# Substitutions in a nanobody designed against ribosomal RNA small subunit methyltransferase E

Ribosomal RNA small subunit methyltransferase E is a bacterial enzyme that methylates a uridine in 16S ribosomal RNA. The site addressed here comprised an acidic helix, an adjoining strand surface and nearby loops. The binder was a nanobody of 117 residues.

Target sequence: MSLPVFFSTQVAEAAVGHVLTFGEDVAGHAVRVRRLGPGDELEVVDGSGTRVRGTVSSASANELGLHIASVTHTDQDQPRLVLVQALAKSDRDLQAIEAATEIGVDEVIPWAAERSIADWPAKKREKLAAKWDNVLRAASLQARRSRFPLRHDLVRGTGLTSALAETDTVYVLHEAAELKLSQALSTDSPANSSTAEESSAGEESSTPASGRIVLVVGPEGGVSDAELDALADVGAKAVLLGPTVLRSSSAGAAGLVMAQNSLGRW

Starting nanobody sequence: DVQLVESGGGVVQPGGSLRLSCVASGYTISRNTNGWYRQAPGKEREKVAHISFGGNTDYADSAKGRFTISRDESKNTVYLQMNSLRPEDTAAYYCRALILDDMKKYWGQGTLVTVSS

Here is the predicted structure of the unmutated complex.
């Protein structure tokens, strides 16, 4: 049952049995491109965990009425998965976040690494950030996600650590590392950690809202010594994905699959 | 147990040269990042030079053209060749390693370099 999925924040407060009317933002794609009309089923998501399913009650190029049959609210999974992705030329960073979105990444951080060839100059920063937002949204709809990844503001060089928190588990992918990411994920799991301690029942330490798993993917030229120094200061681990060298555009997706698998989600 | 032992410091006249050595134990220098830092009295510790796991070198602006970082993998030793020394190069010089296996920084105890006439 693969219904087409559209985006509108109007559904955040949707209720079963009501009719919602969407403007050109939904109708343009649903009616003109997908050629949906009365009697057809579709879904609309708000990007923040709300998904509605309904039947088209009316349709024109500028307007679509939807009779709401179901409303589903999905909480944010914990721990959140974060990808710090070095900027790259030829849309390779866009390929990386597109794949990451399909794998279920929760947050992405664009990183102007010291050895990145690509950058977001101040004049173009809003336009380039919007390009990332468009890819994240389109990939989320294609993957049928109701919650879109959060895009953080651009970080530069060693400043990437400003986007990290003390409660994060941080892995930097490094070709010279000997620790495999799969091994590090197994050791750092709350269920498998040797430092895991029972907390009081009221605190529910197994559900820390601030806990994240962060993967840092450097540019093709590698993570600089200064960037490694900064990551060391925040407790990052240097890890290897596997026996072959993956491109910067592929490494994040592979690492995210390993993280999803270690969490039992995949 | 990582250890870094510096040697080669001393007193030298302006325009002179010194070679600092840092003998490393407990890790392999070719697989990690090594460097030299210095701290003059009343100042913050600053980078002088790094040599990466791949052999690439990086220098502070104050060191370029006068200092050369190198290593001898067979002796597990990192060097800093300092030429054309100036009074402002007077400092304690520290060897540092960043070990990828644990992502920790290790420091030697330092060696004093005094440049004065």
């Amino acid at each position: 049952m693969s219904l087409p999925v559209f985006f509108s924040t109007q559904v955040a407060e949707a209720a079963v049995g009501h009719v919602l009317t969407f403007g050109e933002d939904v109708a343009g794609h649903a009616v003109r491109v997908r050629r949906l009309g009365p009697g057809d089923e579709l879904e609309v998501v708000d990007g923040s965990g709300t998904r509605v399913r309904g039947t088209v009650s009316s349709a024109s190029a500028n307007e679509l009425g939807l009779h709401i049959a179901s409303v589903t609210h999905t909480d944010q999974d914990q721990p959140r998965l974060v990808l710090v992705q070095a900027l790259a030329k030829s849309d390779r960073d866009l390929q990386a976040i597109e794949a990451a979105t399909e794998i279920g990444v929760d947050e992405v951080i664009p990183w102007a690494a010291e050895r990145s060839i690509a950058d977001w100059p101040a004049k173009k920063r809003e336009k380039l950030a919007a390009k990332w937002d468009n890819v994240l949204r389109a990939a989320s709809l294609q993957a049928r996600r109701s919650r879109f990844p959060l895009r953080h503001d651009l970080v530069r060089g060693t400043g990437l650590t400003s986007a990290l928190a003390e409660t994060d588990t941080v892995y930097v992918l490094h070709e010279a590392a000997e620790l495999k990411l799969s091994q590090a994920l197994s050791t750092d799991s709350p269920a498998n950690s040797s430092t895991a301690e029972e907390s009081s029942a009221g605190e529910e330490s197994s559900t820390p809202a601030s806990g994240r798993i962060v993967l840092v993917v450097g540019p093709e030229g590698g993570v600089s010594d200064a960037e490694l120094d900064a990551l060391a200061d925040v407790g990052a681990k240097a890890v290897l994905l596997g026996p072959t060298v993956l491109r910067s555009s592929s490494a994040g997706a592979a690492g995210l699959v390993m993280a999803q698998n270690s969490l039992g989600r995949w | 147990d990582v250890q870094l032992v510096e040697s080669g410091g001393g007193v030298v006249q302006p325009g002179g040269s010194l070679r600092l050595s840092c003998v490393a134990s407990g890790y392999t220098i070719s697989r990690n990042t090594n460097g030299w830092y210095r701290q003059a009295p009343g100042k913050e510790r600053e980078k002088v030079a790094h040599i990466s796991f791949g052999g690439n070198t990086d220098y502070a602006d104050s060191a370029k053209g006068r200092f050369t970082i190198s290593r001898d993998e067979s002796k597990n030793t990192v060097y800093l060749q300092m030429n054309s020394l100036r009074p402002e190069d007077t400092a304690a010089y520290y060897c540092r390693a960043l070990i990828l296996d644990d992502m920790k920084k290790y420091w030697g105890q330092g060696t004093l370099v005094t440049v004065s006439s």

Residues were numbered sequentially along each chain, not by an antibody scheme. All structures and changes in binding described here were computed, and none was measured.

On the target, the helix presented Asp225, Asp229 and Asp233 alongside the nonpolar Leu228, Leu231 and Ala232, while one loop ran from His174 to Glu178. The starting nanobody met the helix with CDR3 and with Thr33 and His50, and the loop with Arg31, Phe53, Leu100 and Asp101. Each mutant carried a single substitution made in the running best, initially the starting design, and was compared with it.

## M103L

The predicted effect of M103L on binding was strongly unfavorable. Met103, in CDR3, had lain against the target's Leu231, Ala232, Ala236, Lys237 and Ala238. Leucine retained most of this patch but lost Ala238. Elsewhere, the binder's Asp101 came against target Glu178, and its Thr33 lost packing with target Asp225. Leucine is hydrophobic too, but shorter and branched, so the patch may have depended on methionine's reach and flexibility. Met103 was retained.

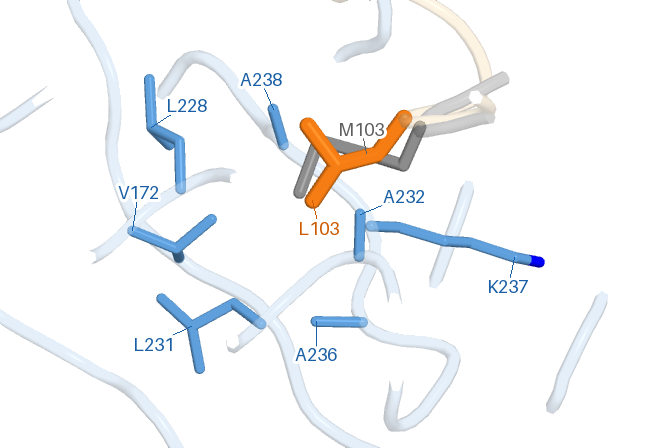
M103L is shown near target Leu231, Ala232 and Ala238, with the old side chain in gray, the new one in orange and target residues in blue. Throughout, dashed lines are the polar contacts of just the one model drawn; the text counts only contacts that most of the models share.

## L100Q

Carrying L100Q, the binder was predicted to be greatly impaired relative to the running best. Leu100, also in CDR3, had bridged the target's loop and helix by contacting His174, Ala176 and Leu228. The mutant could not be placed reliably on the target, so its contacts were unknown. A polar amide would plausibly pay for shedding water on this largely nonpolar surface, and leucine was kept.

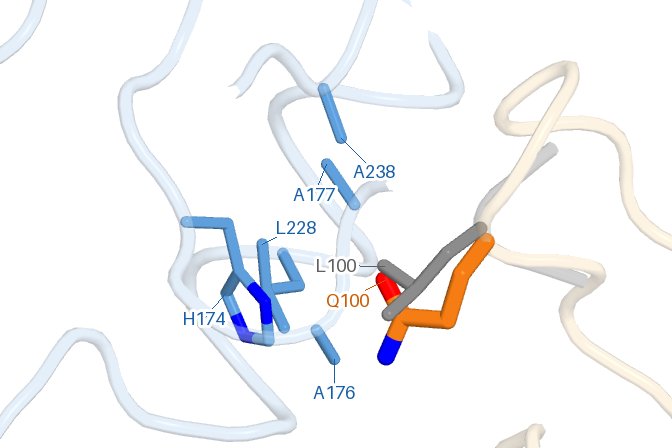
L100Q is shown with target His174, Ala176 and Leu228.

## D101N

All told, the D101N variant was expected to bind about as well as the running best. Asp101 in CDR3 had placed a negative charge close to the target's Glu178, whereas the neutral asparagine only grazed that residue. Removing a like-charge pair might have seemed attractive, but the repulsion was apparently minor, perhaps because water screened it. The substitution was not carried forward.

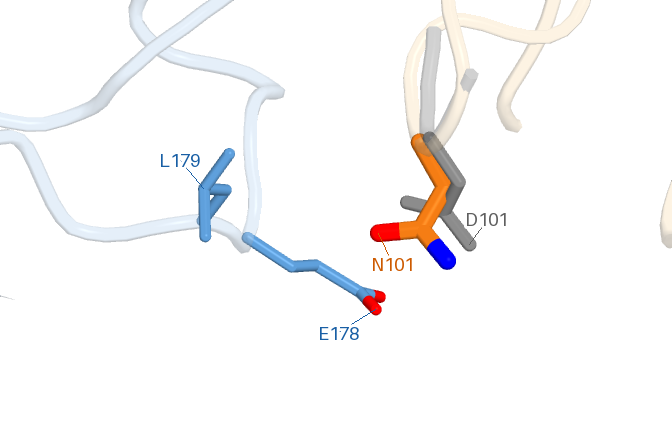
D101N is shown beside target Glu178 and Leu179.

## M103W

With M103W, predicted recognition of the target deteriorated sharply. Methionine had spanned the target surface from Leu231 to Ala238, but no dependable arrangement of the complex emerged with tryptophan. The rigid indole may have been too bulky. Together with the leucine mutant, this suggested that shape mattered here as well as hydrophobicity, and methionine stayed.

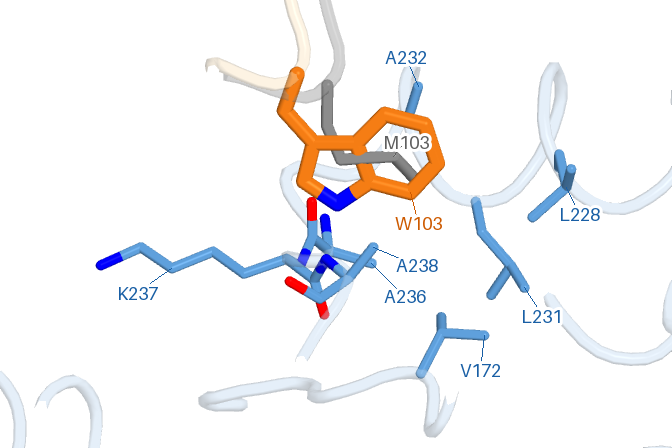
M103W is shown among target Leu231, Ala232, Ala236, Lys237 and Ala238.

## K105N

K105N left the nanobody a much weaker binder in the prediction. Lys105, in CDR3, had rested against the target's Asp229 and formed a salt bridge with Asp233. Asparagine made only marginal contact with either. Being short and uncharged, it presumably could not complement the acidic face of the helix, and the running best kept its lysine.

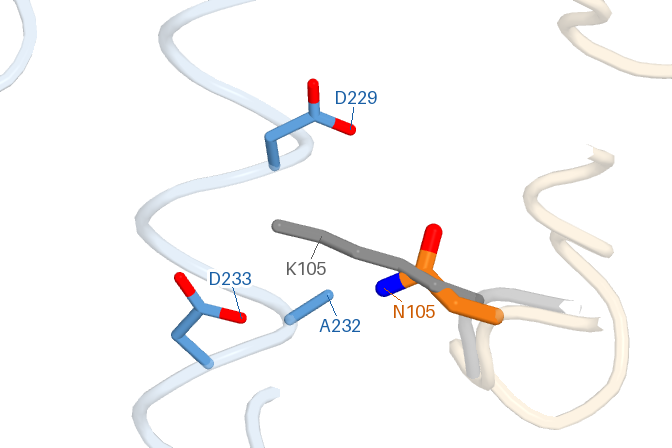
K105N is shown facing target Asp229, Ala232 and Asp233.

## L98A

The computed verdict on L98A was a loss of binding. Leu98 in CDR3 had covered target Leu228 and Asp229, while alanine lost the former and scarcely reached the latter. Neighboring binder residues gained contacts: Leu100 met target Ala177, and Asp101 both lay against Glu178 and hydrogen-bonded to its backbone. These gains apparently did not repay the lost hydrophobic contact with the helix, and Leu98 remained.

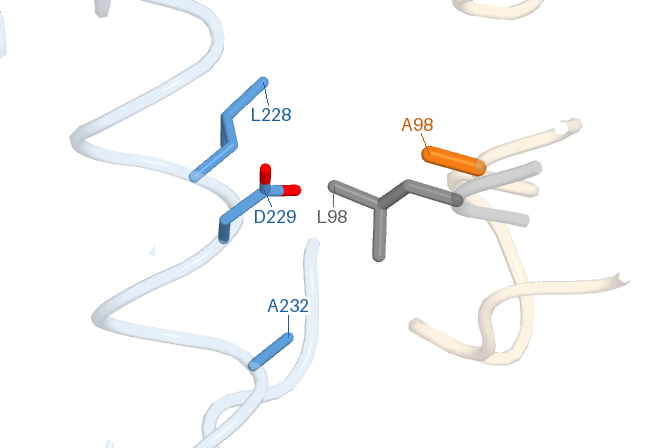
L98A is shown with target Leu228, Asp229 and Ala232.

## L100S

The modelled effect of L100S on binding was highly unfavorable. Where leucine had contacted the target's His174, Ala176 and Leu228, serine gave a complex too uncertain to interpret. A small hydroxyl-bearing side chain would offer little to this surface, which was consistent with a need for nonpolar bulk. The mutant was discarded.

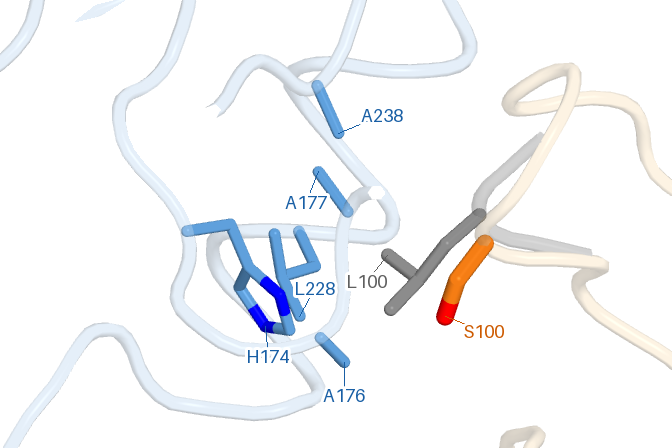
L100S is shown near target His174, Ala176 and Leu228.

## S52R

With S52R, the binder was impaired in predicted binding. Ser52, in CDR2, had only brushed the target's Asp225. Arginine lay against that aspartate and formed a salt bridge with it, but also approached the like-charged target Arg115, while the binder's Thr33 lost its packing with Asp225. Repulsion and crowding probably outweighed the new ion pair, and the substitution was not adopted.

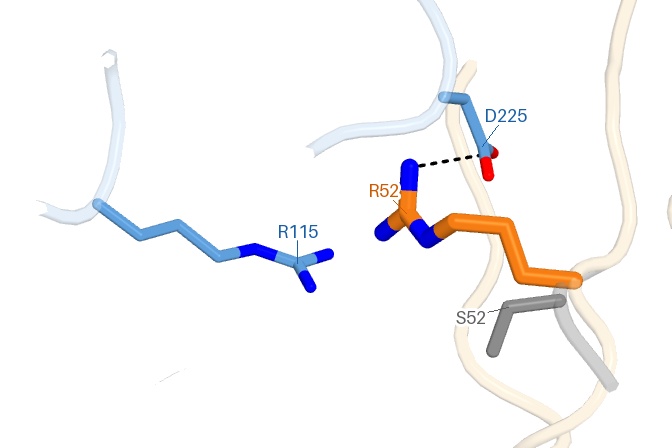
S52R is shown with target Arg115 and Asp225.

## F53W

On balance, the F53W variant was predicted to bind much as the running best did. Phe53 in CDR2 had rested on the target loop at His174, Glu175 and Ala176, and tryptophan met the same residues. The loop seemed to accept either aromatic ring without rewarding the larger one. Phenylalanine was retained.

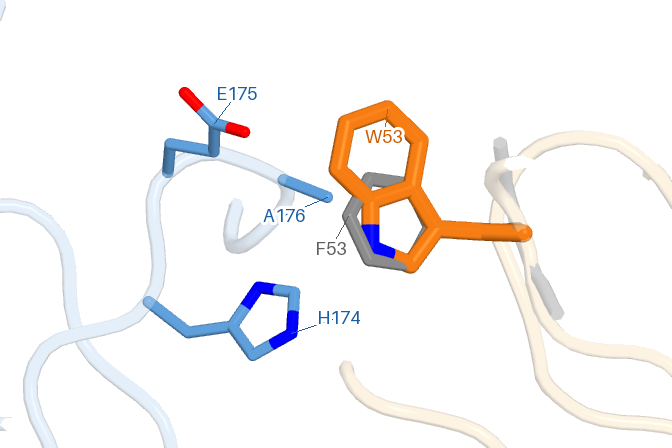
F53W is shown against target His174, Glu175 and Ala176.

## T33R

When T33R was made, modelled recognition of the target deteriorated severely. Thr33, in CDR1, had both contacted and hydrogen-bonded to the target's Asp225. Arginine stayed in contact, formed a salt bridge and hydrogen-bonded to the backbone of the same residue. These favorable-looking interactions did not explain the outcome, although a long side chain may have been hard to accommodate where a compact one had sufficed. Threonine was kept.

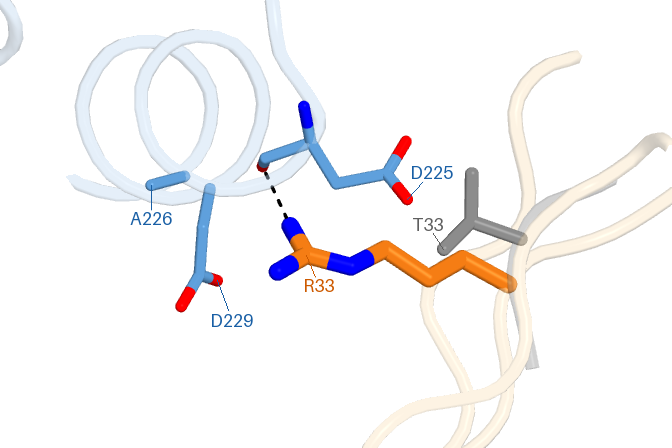
T33R is shown beside target Asp225, Ala226 and Asp229.

## S52G

S52G made the nanobody a stronger predicted binder. Glycine, like serine, had only slight contact with the target's Asp225, but the binder's Asn56, further along CDR2, now lay against target Arg115. Removing the side chain may have given the loop the room or backbone freedom to settle closer to the target. This mutant became the running best.

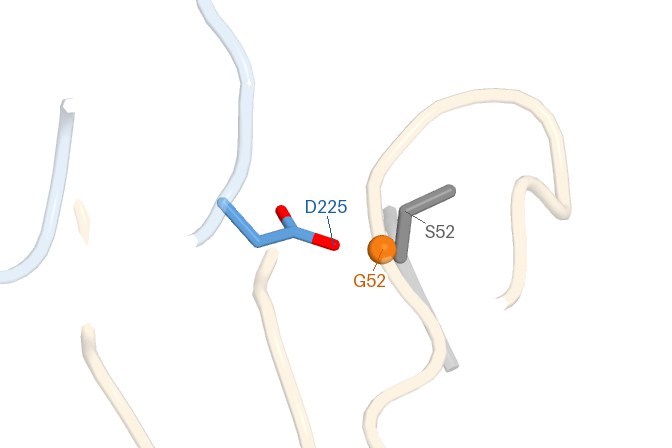
S52G is shown near target Asp225.

## N56Y

For N56Y, made in the Gly52 background, the prediction was a gain in binding. Asn56 had contacted the target's Arg115, and tyrosine kept the same partner. An aromatic ring offers a broader surface to arginine and can engage its guanidinium group in a cation–π interaction, which may have accounted for the gain. The running best now carried both S52G and N56Y.

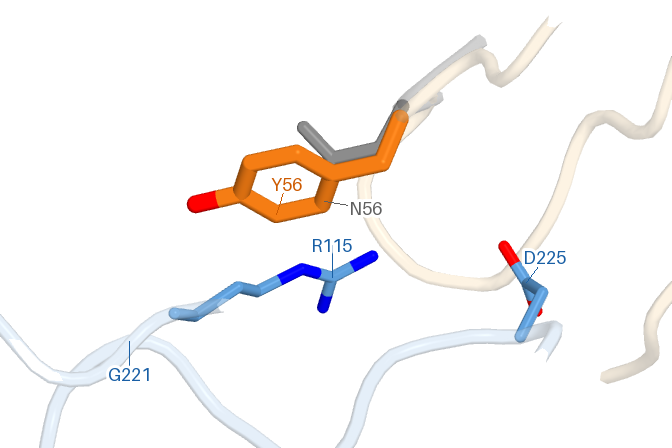
N56Y is shown with target Arg115, Gly221 and Asp225.

## G52N

The computed effect of G52N on binding was strongly unfavorable. Asparagine, like glycine, hardly engaged the target's Asp225. In CDR3, the binder's Lys105 exchanged a salt bridge that it had by then acquired with target Asp229 for simple contact. The local contacts did not account for so large a loss. A side chain here may have disturbed the seating of CDR2, a cost that arginine's salt bridge could earlier have partly offset. Gly52 was retained.

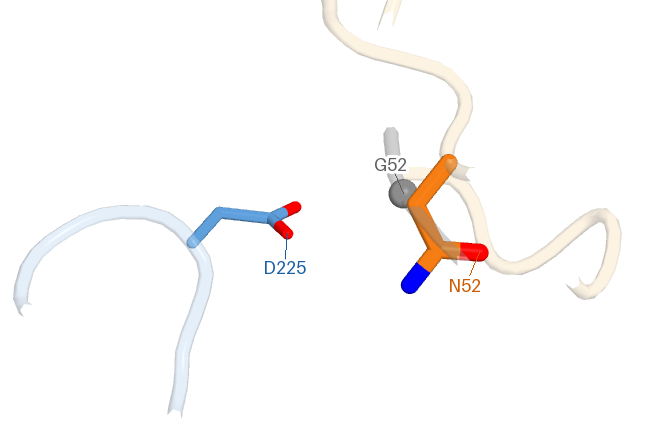
G52N is shown beside target Asp225.

## R31E

Bearing R31E, the binder was expected to bind less well than the running best. Arg31, in CDR1, had hydrogen-bonded to the backbone of the target's Ala176 and lain against Glu178, with which it formed a salt bridge. Glutamate lost these interactions and set a negative charge near Glu178. Either the lost contacts or the repulsion could have been responsible, and arginine stayed.

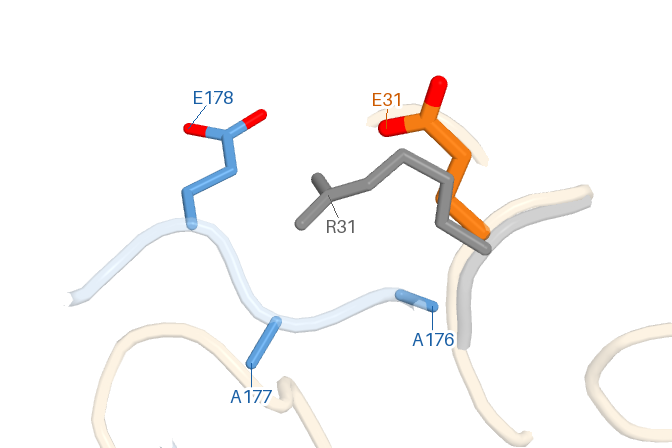
R31E is shown with target Ala176, Ala177 and Glu178.

## R31I

Overall, the R31I variant showed about the same predicted binding as the running best. Isoleucine gave up arginine's hydrogen bond and salt bridge but made nonpolar contact with the target's Ala176. A positive charge therefore seemed dispensable, and glutamate had probably suffered from repulsion or from offering no replacement contact. With no advantage gained, Arg31 was kept.

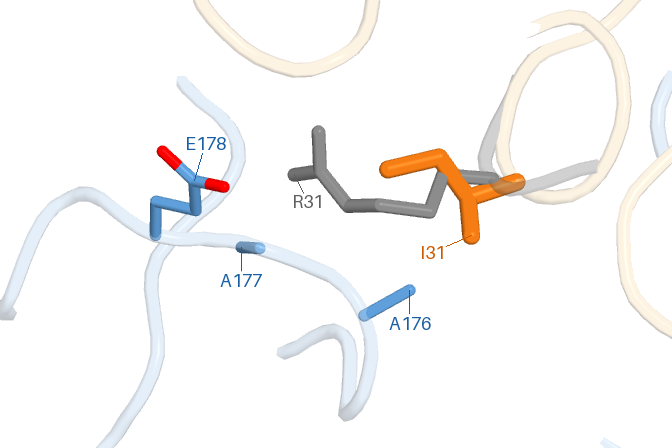
R31I is shown near target Ala176, Ala177 and Glu178.

## L100R

Once L100R was introduced, predicted recognition of the target fell steeply. In the running best, Leu100 contacted the target's Ala238 as well as His174, Ala176 and Leu228. Arginine retained only His174 and formed no salt bridge with the nearby Glu178. Its charged group was presumably ill suited to the nonpolar surface between loop and helix, and the substitution was rejected.

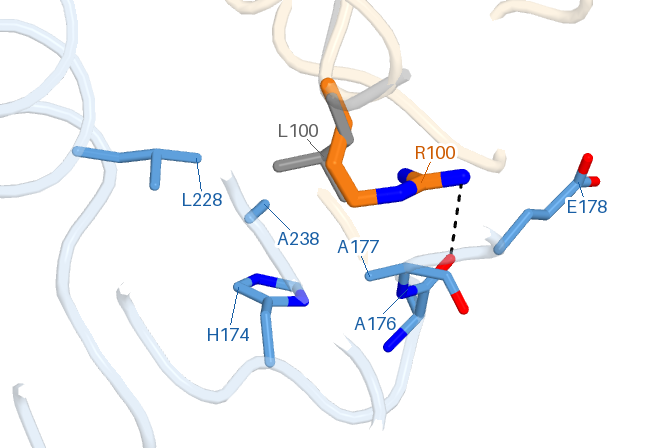
L100R is shown among target His174, Ala176, Glu178, Leu228 and Ala238.

## L100K

L100K left the nanobody a far weaker binder in the model. Lysine preserved leucine's contacts with the target loop at His174 and Ala176 but lost Leu228 and Ala238. Its methylene chain apparently could not replace a branched, wholly nonpolar side chain, in keeping with the glutamine, serine and arginine mutants. Leu100 was retained.

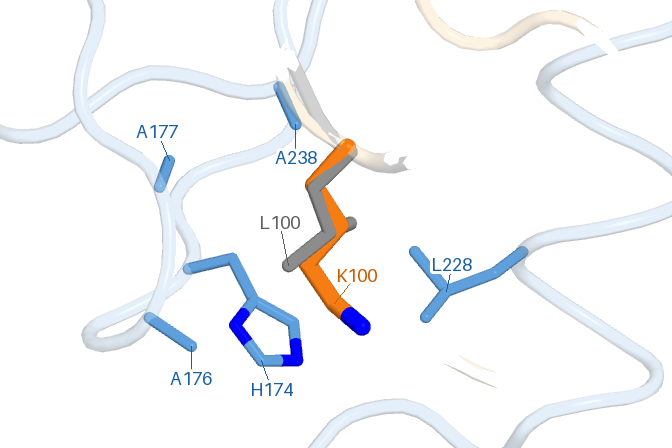
L100K is shown with target His174, Ala176, Leu228 and Ala238.

## The resulting design

The best design overall carried S52G and N56Y, both in CDR2. It was predicted to bind better than the starting nanobody, and its interface was modelled with confidence.

Final nanobody sequence: DVQLVESGGGVVQPGGSLRLSCVASGYTISRNTNGWYRQAPGKEREKVAHIGFGGYTDYADSAKGRFTISRDESKNTVYLQMNSLRPEDTAAYYCRALILDDMKKYWGQGTLVTVSS

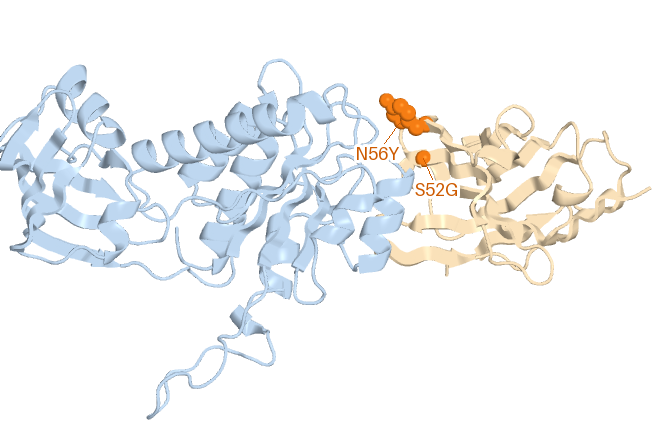
The whole final complex is shown with the target in pale blue, the binder in pale orange and the substitutions S52G and N56Y as orange spheres.

## What the predictions favored at this site

The predictions favored a hydrophobic CDR3 center: Leu100 between the target's His174, Ala176, Leu228 and Ala238, Leu98 against Leu228, and the flexible Met103 across the patch from Leu231 to Ala238. Beside it, the long, cationic Lys105 paired with target Asp229 and Asp233. The binder's Arg96 and framework Tyr37 also engaged Asp229 in the final model, though neither was varied.

Near target Asp225, the preference was for the compact hydrogen bond donor Thr33 and for glycine at binder position 52, while the aromatic Tyr56 suited target Arg115. Binder positions facing the target loop were more permissive, accepting phenylalanine or tryptophan at 53, arginine or isoleucine at 31, and aspartate or asparagine at 101.

The predictions argued against polar or charged residues at binder position 100, leucine or tryptophan at 103, shortening Leu98, replacing Lys105 with a short neutral residue, and an acidic residue at 31. They also disfavored asparagine at 52 and arginine at 33 or 52, even though both arginines formed a salt bridge with the target's Asp225.